# Design review: a minibinder for immunity protein 8

The target was immunity protein 8 of a polymorphic toxin system from Pseudomonadota.

Target sequence: MHLEIKSIFSIELDKEEEPESPKCCCVSIRAQIGIRGKEASEQFNFYAITPEFLLEYPEVRWGRGYLLLPEFSWNEVERMLEKLISGISASSWEDAALRLNSYLEWEFDNYQSVDR

Starting binder sequence: PPGGLSEEEIRRLYRRLLRRLERIRAESAEEFLRQVREIARELLSPEAFEIFDRLLEEYADVIREAYANGRPPSPIVIHELLKAFEEALRAGQ

Computed backbone of the complex, before any changes:
């Protein structure tokens, strides 16, 4: 199956707007991802974050859910997400979503951790 | 009709909380958390607020640690509070 980015945006930015400091930022990204040729999609969340931002605000945390890039640009964010989804080889949507969840935060991850 | 908030309304409330959080001046984690709850009560329905308040407790220790080290919560923590607020808005519809 082939995955497709149906839409991508930041709730913090206007359409196509970039952060005021692209080299030192943490931008919250929302992506609707689904199967090419089908209308259904589900939301995956992540942060686009720069090393300079991490140095300014040091914290100890696991790195899942973060795209690390030297400087923010929508082109780089979209290109990296396209690269991620193009590398997913799965036999079902659930399998694809679980694979994506290793990098991103799937909107249903917190609801379906057990026997469902 | 109570079909829930539109995406534009969610975006507006999210940005309103962001601007309010940037203006918080607190000398302790308890004061910071109290101000966050006060703002959230203004912006959220009672149901959404209960969801948000539960999520907010997950950050209490990180916020206390920041103030114990003489600094406010990091912008990363602020972004996570905003994500929790958005989740509460969507779930409380």
């Amino acid at each position: 199956m082939h995955l497709e980015i149906k839409s991508i945006f930041s709730i913090e930015l206007d359409k196509e707007e970039e952060p005021e400091s692209p080299k030192c930022c943490c931008v919250s990204i929302r992506a609707q991802i689904g199967i090419r040729g089908k209308e259904a999609s589900e939301q995956f969340n992540f942060y686009a974050i720069t090393p300079e931002f991490l140095l300014e605000y040091p914290e100890v945390r696991w790195g899942r859910g973060y795209l690390l890039l030297p400087e923010f640009s929508w082109n780089e964010v979209e290109r990296m997400l396209e690269k991620l989804i193009s590398g997913i080889s799965a036999s079902s949507w659930e399998d694809a979503a679980l694979r994506l969840n290793s990098y991103l935060e799937w909107e249903f991850d917190n609801y379906q951790s057990v026997d469902r | 009709p109570p079909g829930g908030l539109s995406e534009e309304e969610i975006r507006r409330l999210y940005r309103r909380l962001l601007r309010r959080l940037e203006r918080i001046r607190a000398e302790s984690a308890e004061e910071f958390l109290r101000q966050v709850r006060e703002i959230a009560r203004e912006l959220l329905s009672p149901e959404a607020f209960e969801i948000f308040d539960r999520l907010l407790e997950e950050y209490a220790d990180v916020i206390r640690e920041a103030y114990a080290n003489g600094r406010p919560p990091s912008p990363i923590v602020i972004h996570e509070l905003l994500k929790a607020f958005e989740e509460a808005l969507r779930a409380g519809q």

All structures and binding outcomes here were predicted from models of the complex, not measured.

1. The first mutant, R11E/E87D, altered binder helices 1 and 4. R11 had rested against target I11, hydrogen-bonded to the target L13 backbone and formed a salt bridge with target D14, while E87 lay near the like-charged target E105. Predicted binding was reduced, so the starting design remained the parent sequence. The mutant could not be placed reliably, possibly because E11 repelled target D14.

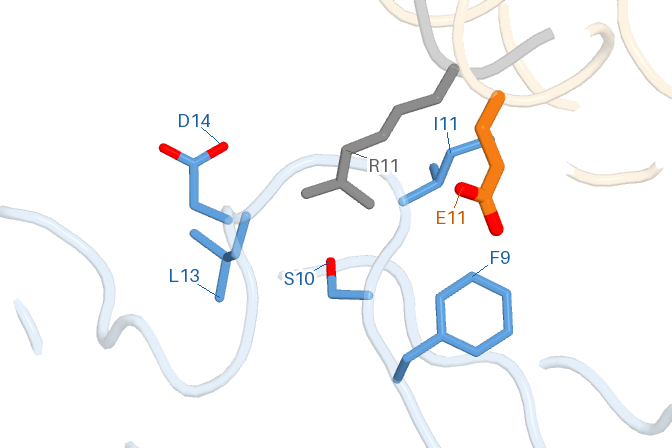
R11E near target I11, L13 and D14, with the old side chain gray, the new one orange and target residues blue. Throughout, dashed lines are the polar contacts of just the one model drawn; the description keeps to bonds found in a majority of the models.

2. R15W/P75I replaced a helix 1 arginine paired with target D14 and a helix 4 proline lying against target F53 and Y57. The modelled interaction got weaker, and no dependable binding mode emerged. Losing either the charge pair or the proline's rigid fit could have been responsible.

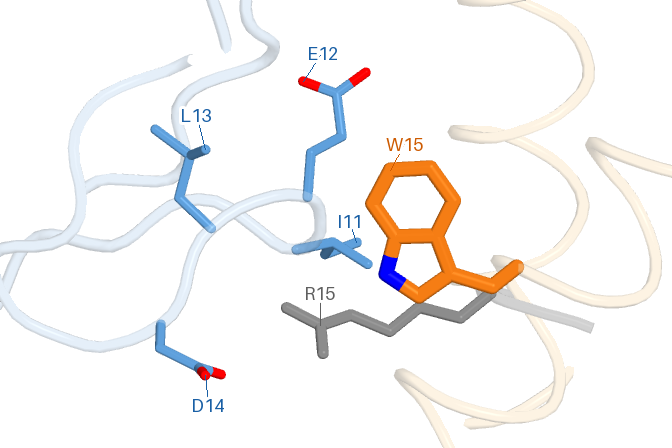
R15W beside target I11, E12, L13 and D14.

3. R15L/E80Y changed the salt-bridge partners of target D14 and R61, in binder helices 1 and 4 respectively. The pair was predicted to be harmful. Its placement was uncertain, perhaps because neutral side chains could not complement those target charges.

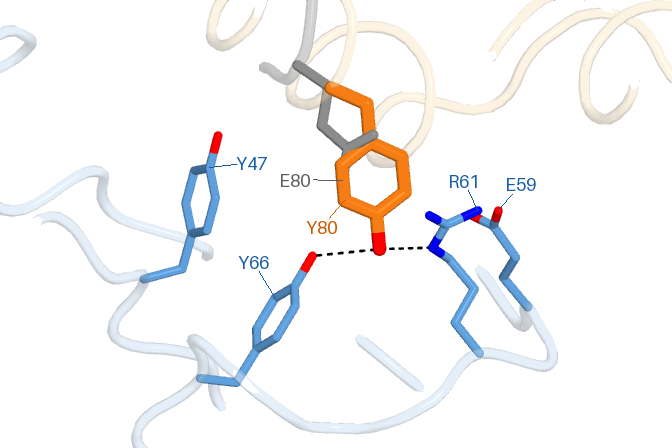
E80Y among target Y47, E59, R61 and Y66.

4. In E58Q/I76E, the helix 3 glutamate had no lasting target contact, whereas I76 in helix 4 nestled against target F53, E59 and R61. The substitutions were predicted to diminish binding. No clear pose resulted; a carboxylate probably suited neither the aromatic ring of target F53 nor the charge of target E59.

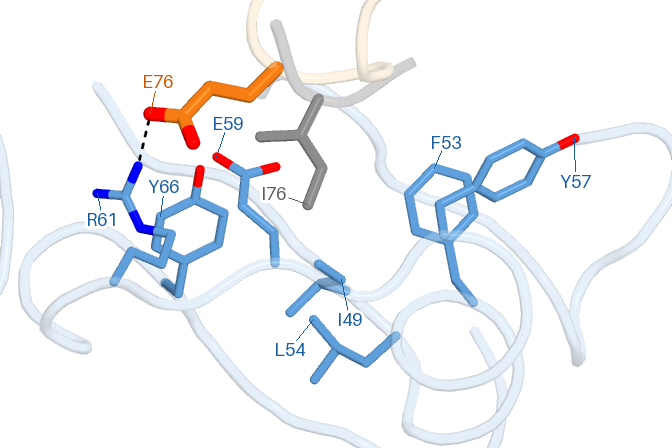
I76E with target F53, Y57, E59 and R61.

5. H79K/K83H changed neighbouring turns of helix 4. H79 had touched target C26 and Y47, hydrogen-bonding to the former's backbone, and K83 had paired with target E105. Predicted binding was greatly improved, and this mutant became the parent sequence. K79 kept the histidine's contacts and added a salt bridge to target E12, H83 hydrogen-bonded to target N45 and E105, and R15 gained a bond to the target I11 backbone. Lysine's reach and positive charge plausibly suited target E12, although neither substitution was tested alone.

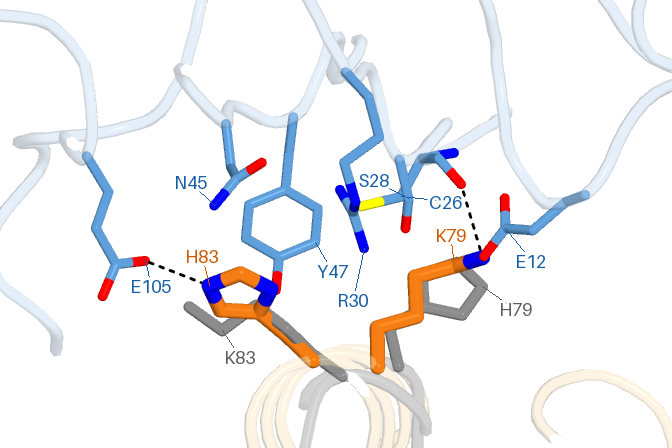
H79K/K83H with target E12, C26, N45, Y47 and E105.

6. R15Y/I76E replaced the arginine that engaged target D14 and the backbone of target I11 and E12, along with the isoleucine against target F53, E59 and R61. The modelled interaction became far weaker. The mutant had no trustworthy pose, suggesting that K79 could not offset disruption of both a polar anchor and a hydrophobic patch.

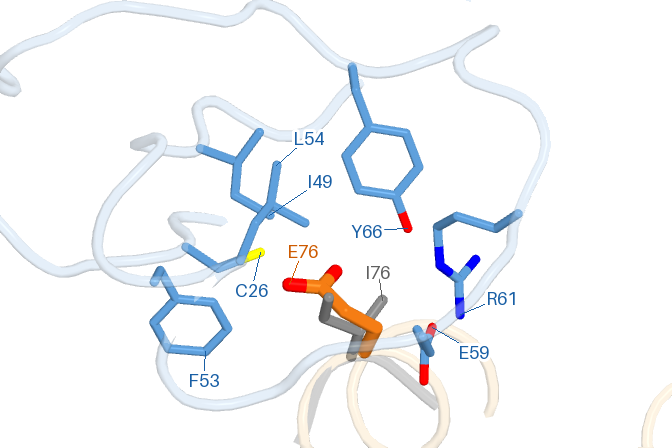
I76E laid onto the parent's pose, near target F53, E59 and R61.

7. Y14R/K79Y exchanged residues that converged on target E12. Y14 in helix 1 had hydrogen-bonded to it and touched target I11, while K79 supplied the salt bridge and met target C26 and Y47. Predicted binding fell sharply. With no settled pose, the cause was uncertain, but tyrosine at 79 could not have kept the charge pair.

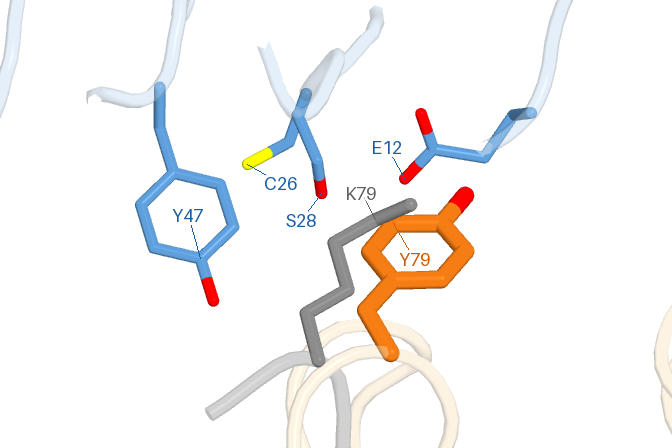
K79Y beside target E12, C26, S28 and Y47.

8. I76W/K79R enlarged two helix 4 residues, the first facing target F53, E59 and R61 and the second target E12, C26 and Y47. This was predicted to diminish binding. W76 reached further, to target I49, L54, Y57 and Y66, and R79 kept the salt bridge but left target Y47. S74 also lost its hydrogen bond to target E59, so the added bulk may have unsettled neighbouring contacts.

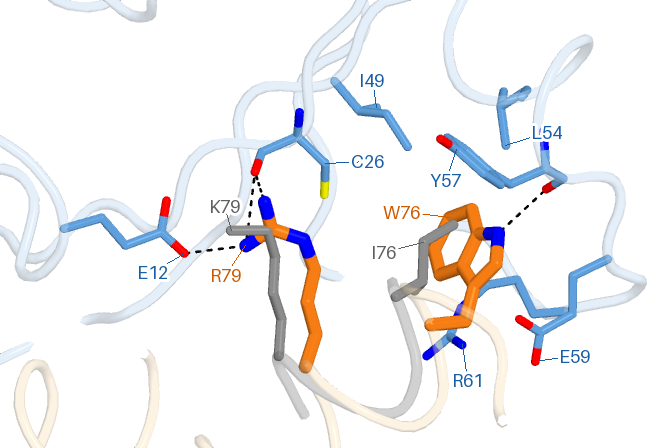
I76W/K79R with target E12, C26, I49, L54 and Y57.

9. Y14S/S74L replaced the tyrosine against target I11 and E12 and the loop serine that hydrogen-bonded to target E59. The combination was predicted to be very harmful and gave no credible pose. Serine probably covered target I11 poorly, and a leucine side chain could not donate a hydrogen bond.

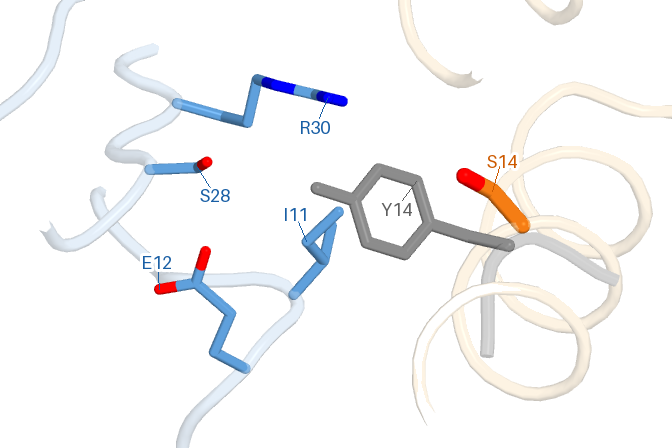
Y14S near target I11, E12, S28 and R30.

10. Q35R/E87R altered a helix 2 glutamine with no regular target partner and the helix 4 glutamate near target E105. The modelled interaction got stronger, and both substitutions entered the parent sequence. R87 formed a salt bridge with target E105, H83 gained a hydrogen bond to target R30, and R35 stayed unengaged. Turning repulsion into attraction was the likeliest explanation, though a contribution from R35 was not excluded.

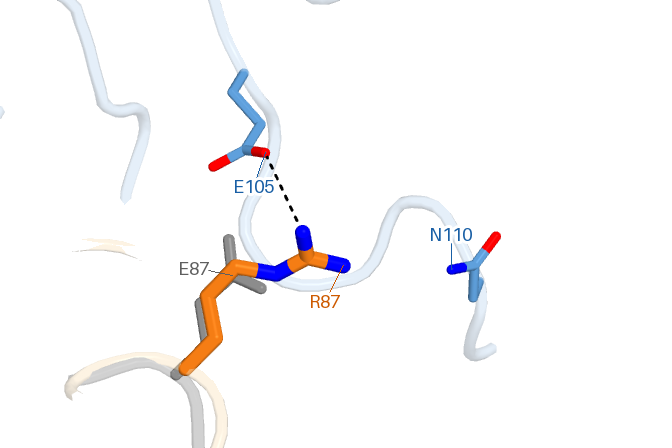
E87R beside target E105 and N110.

11. E22L/H83K changed a helix 1 glutamate outside the contact surface and restored lysine where H83 had hydrogen-bonded to target R30, N45 and E105. It was predicted to boost binding and became the parent sequence. K83 paired with target E105, while L22 found no partner. R15 and L18 settled against target E12 and I76 against target Y47, although Y14 lost its hydrogen bond and I76 left target I49 and R61. A full positive charge may have suited target E105 better than histidine did, but E22L could also have acted indirectly.

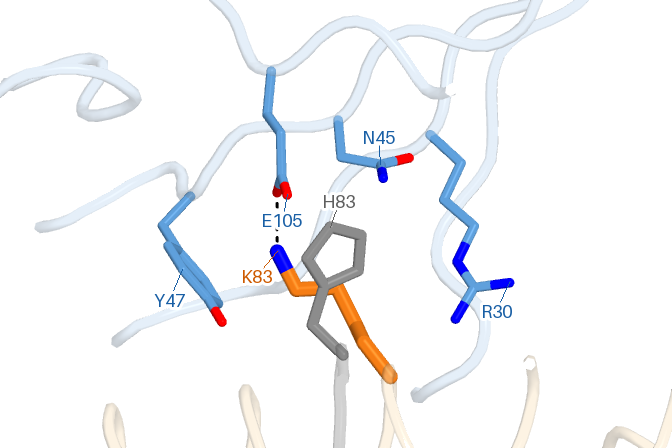
H83K among target R30, N45, Y47 and E105.

12. S74H/K83H put histidines in place of the serine bonded to target E59 and the lysine paired with target E105. Predicted binding was reduced. H74 lay against target F53, Y57 and E59 and bonded to the target Y57 backbone, while H83 bonded to target S28. These contacts apparently did not repay the lost bonds to the two glutamates.

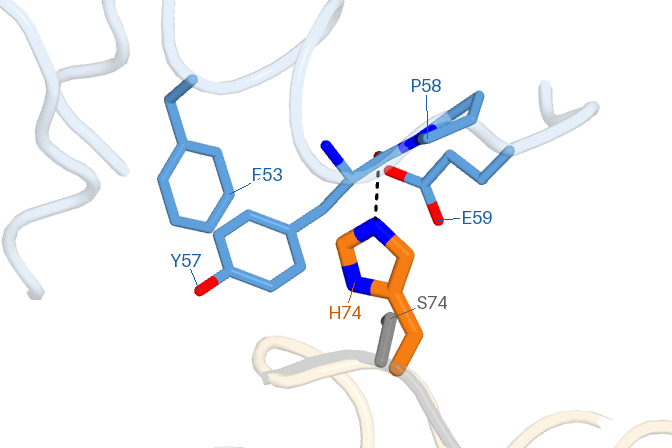
S74H with target F53, Y57, P58 and E59.

13. Y14F/K79R made conservative changes to the tyrosine on target I11 and the lysine meeting target E12, C26 and Y47. The modelled interaction weakened greatly. Both new residues kept those partners and R87 regained a bridge to target E105, but R11 lost its bridge to target D14. The contacts did not readily explain so large a drop, though both mutants carrying R79 fared worse, hinting that the slimmer lysine fitted better.

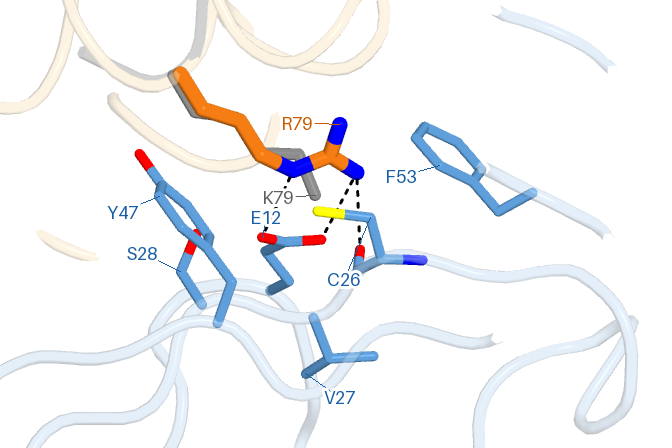
K79R near target E12, C26 and Y47.

14. L18I/E86N changed the helix 1 leucine touching target E12 and the helix 4 glutamate paired with target R30. A large loss of binding was predicted. I18 still touched target E12, but N86 only grazed target R30, Q43 and E107. R15 gained a bridge to target E17 as R11 lost its own to target D14. Removing the charge opposite target R30 was a plausible cause, though the branched isoleucine may also have strained its helix.

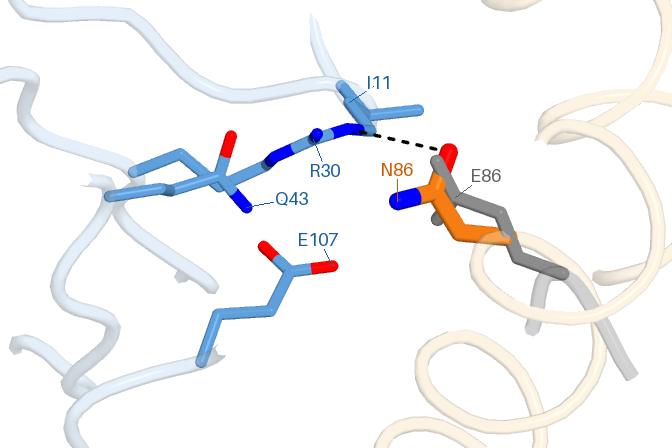
E86N with target I11, R30, Q43 and E107.

15. R71P/P75K replaced a loop arginine that brushed target P58 and the proline against target F53 and Y57. The substitutions were predicted to be harmful. P71 made no persistent contact, while K75 still met both rings. The contacts explained little; relocating a proline may have changed how the loop led into helix 4.

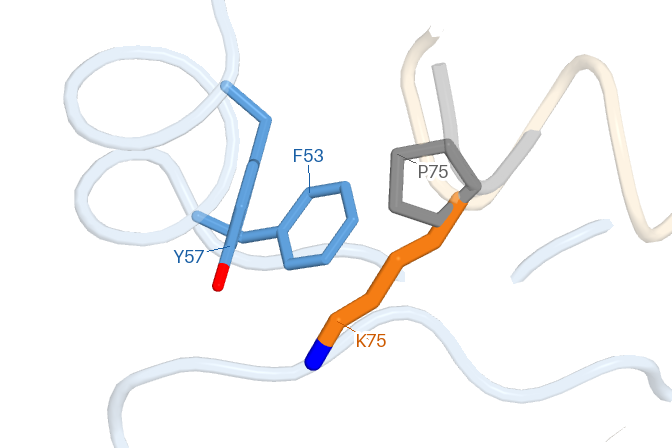
P75K beside target F53 and Y57.

16. L18Y/P75G altered the leucine on target E12 and the same proline on target F53 and Y57. Predicted binding declined. Y18 kept the leucine's contact, but G75 no longer engaged the target, and R11 lost its bridge to target D14. Glycine probably left the aromatic patch uncovered and loosened the start of the helix.

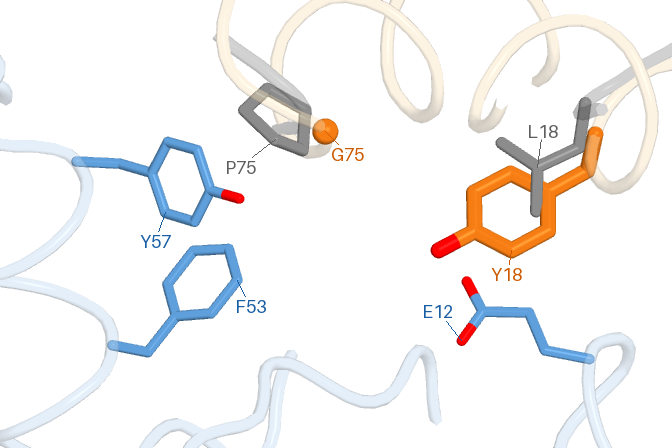
L18Y/P75G with target E12, F53 and Y57.

17. S74N/K83D lengthened the loop residue bonded to target E59 and reversed the charge paired with target E105. The modelled interaction got much weaker. N74 kept the hydrogen bond and added one to the target Y57 backbone, while D83 turned to target R30 and Y47. K79 no longer rested against target C26 and Y47, and I76 also left that tyrosine. The new salt bridge to target R30 seemingly came at the expense of more valuable contacts.

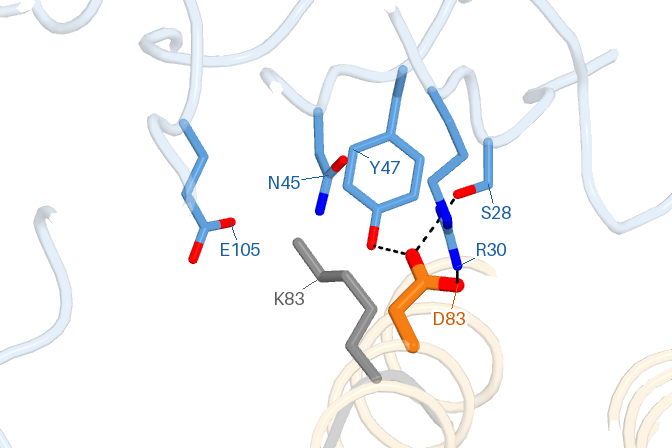
K83D among target S28, R30, N45, Y47 and E105.

18. R11V/R15Y replaced both helix 1 arginines that paired with target D14 and hydrogen-bonded to the adjacent target backbone. This was predicted to diminish binding. V11 retained only the contact with target I11, and Y15 merely skimmed target I11 and E12. The acidic loop probably preferred long, positively charged hydrogen-bond donors.

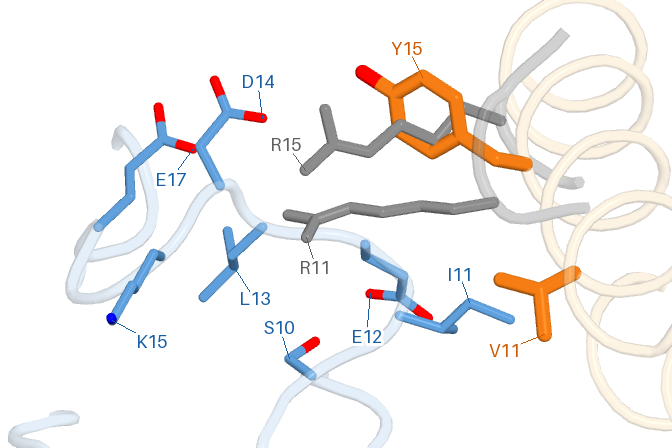
R11V/R15Y along target I11, E12, L13 and D14.

19. R12E/F32W changed residues in binder helices 1 and 2, neither in sustained contact with the target. Predicted binding was essentially unchanged, and the parent sequence was kept. Neither new side chain engaged the target, which likely explained the tolerance, although I76 replaced K79 in resting against target C26.

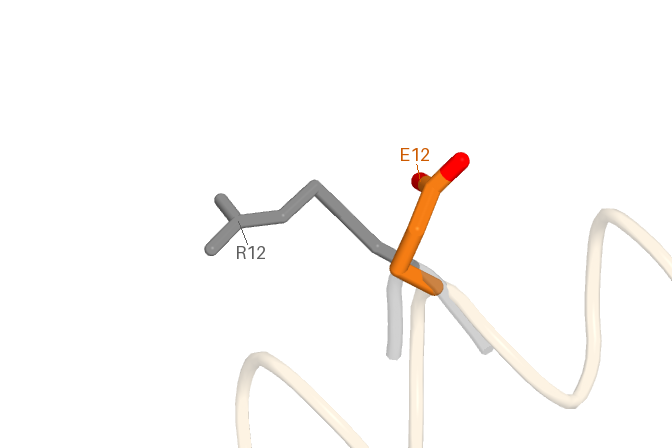
R12E on the binder, with no target residue close enough to be drawn.

The best design was mutant 11, which carried E22L/Q35R/H79K/E87R relative to the start, with position 83 back to lysine. Its predicted binding was far stronger than the starting design's, and its interface was modelled with confidence.

Final binder sequence: PPGGLSEEEIRRLYRRLLRRLLRIRAESAEEFLRRVREIARELLSPEAFEIFDRLLEEYADVIREAYANGRPPSPIVIKELLKAFERALRAGQ

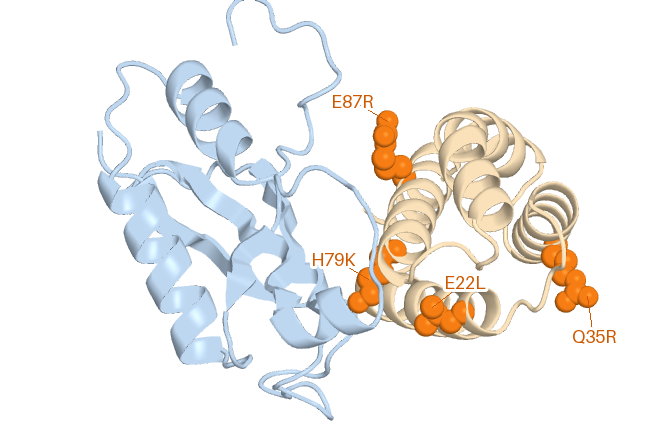
The final complex, with the target pale blue, the binder pale orange and side chains that differ from the start as orange spheres.

The predictions favored positive charge around the target's acidic loop: arginines at binder positions 11 and 15 for target D14 and the nearby backbone, and lysine at 79 for target E12, C26 and Y47. Binder Y14 and L18 covered target I11 and E12. Further along helix 4, the models preferred lysine at 83 for target E105 and glutamate at 86 for target R30. Arginine at 87 may chiefly have relieved repulsion, since its salt bridge did not persist in the final model. At the target's aromatic patch, they favored compact residues: binder P75 against target F53 and Y57, I76 against target Y47, F53 and Y66, and S74 bonded to target E59 alongside.

The predictions argued against removing the arginines at 11 and 15, enlarging 74, replacing P75 or Y14, putting an acid at 76 or 83, adding bulk at 76 or 79, and neutralizing 86. Because every mutant carried paired substitutions, these preferences remained inferences. Extra contacts often failed to improve predicted binding when established ones were lost.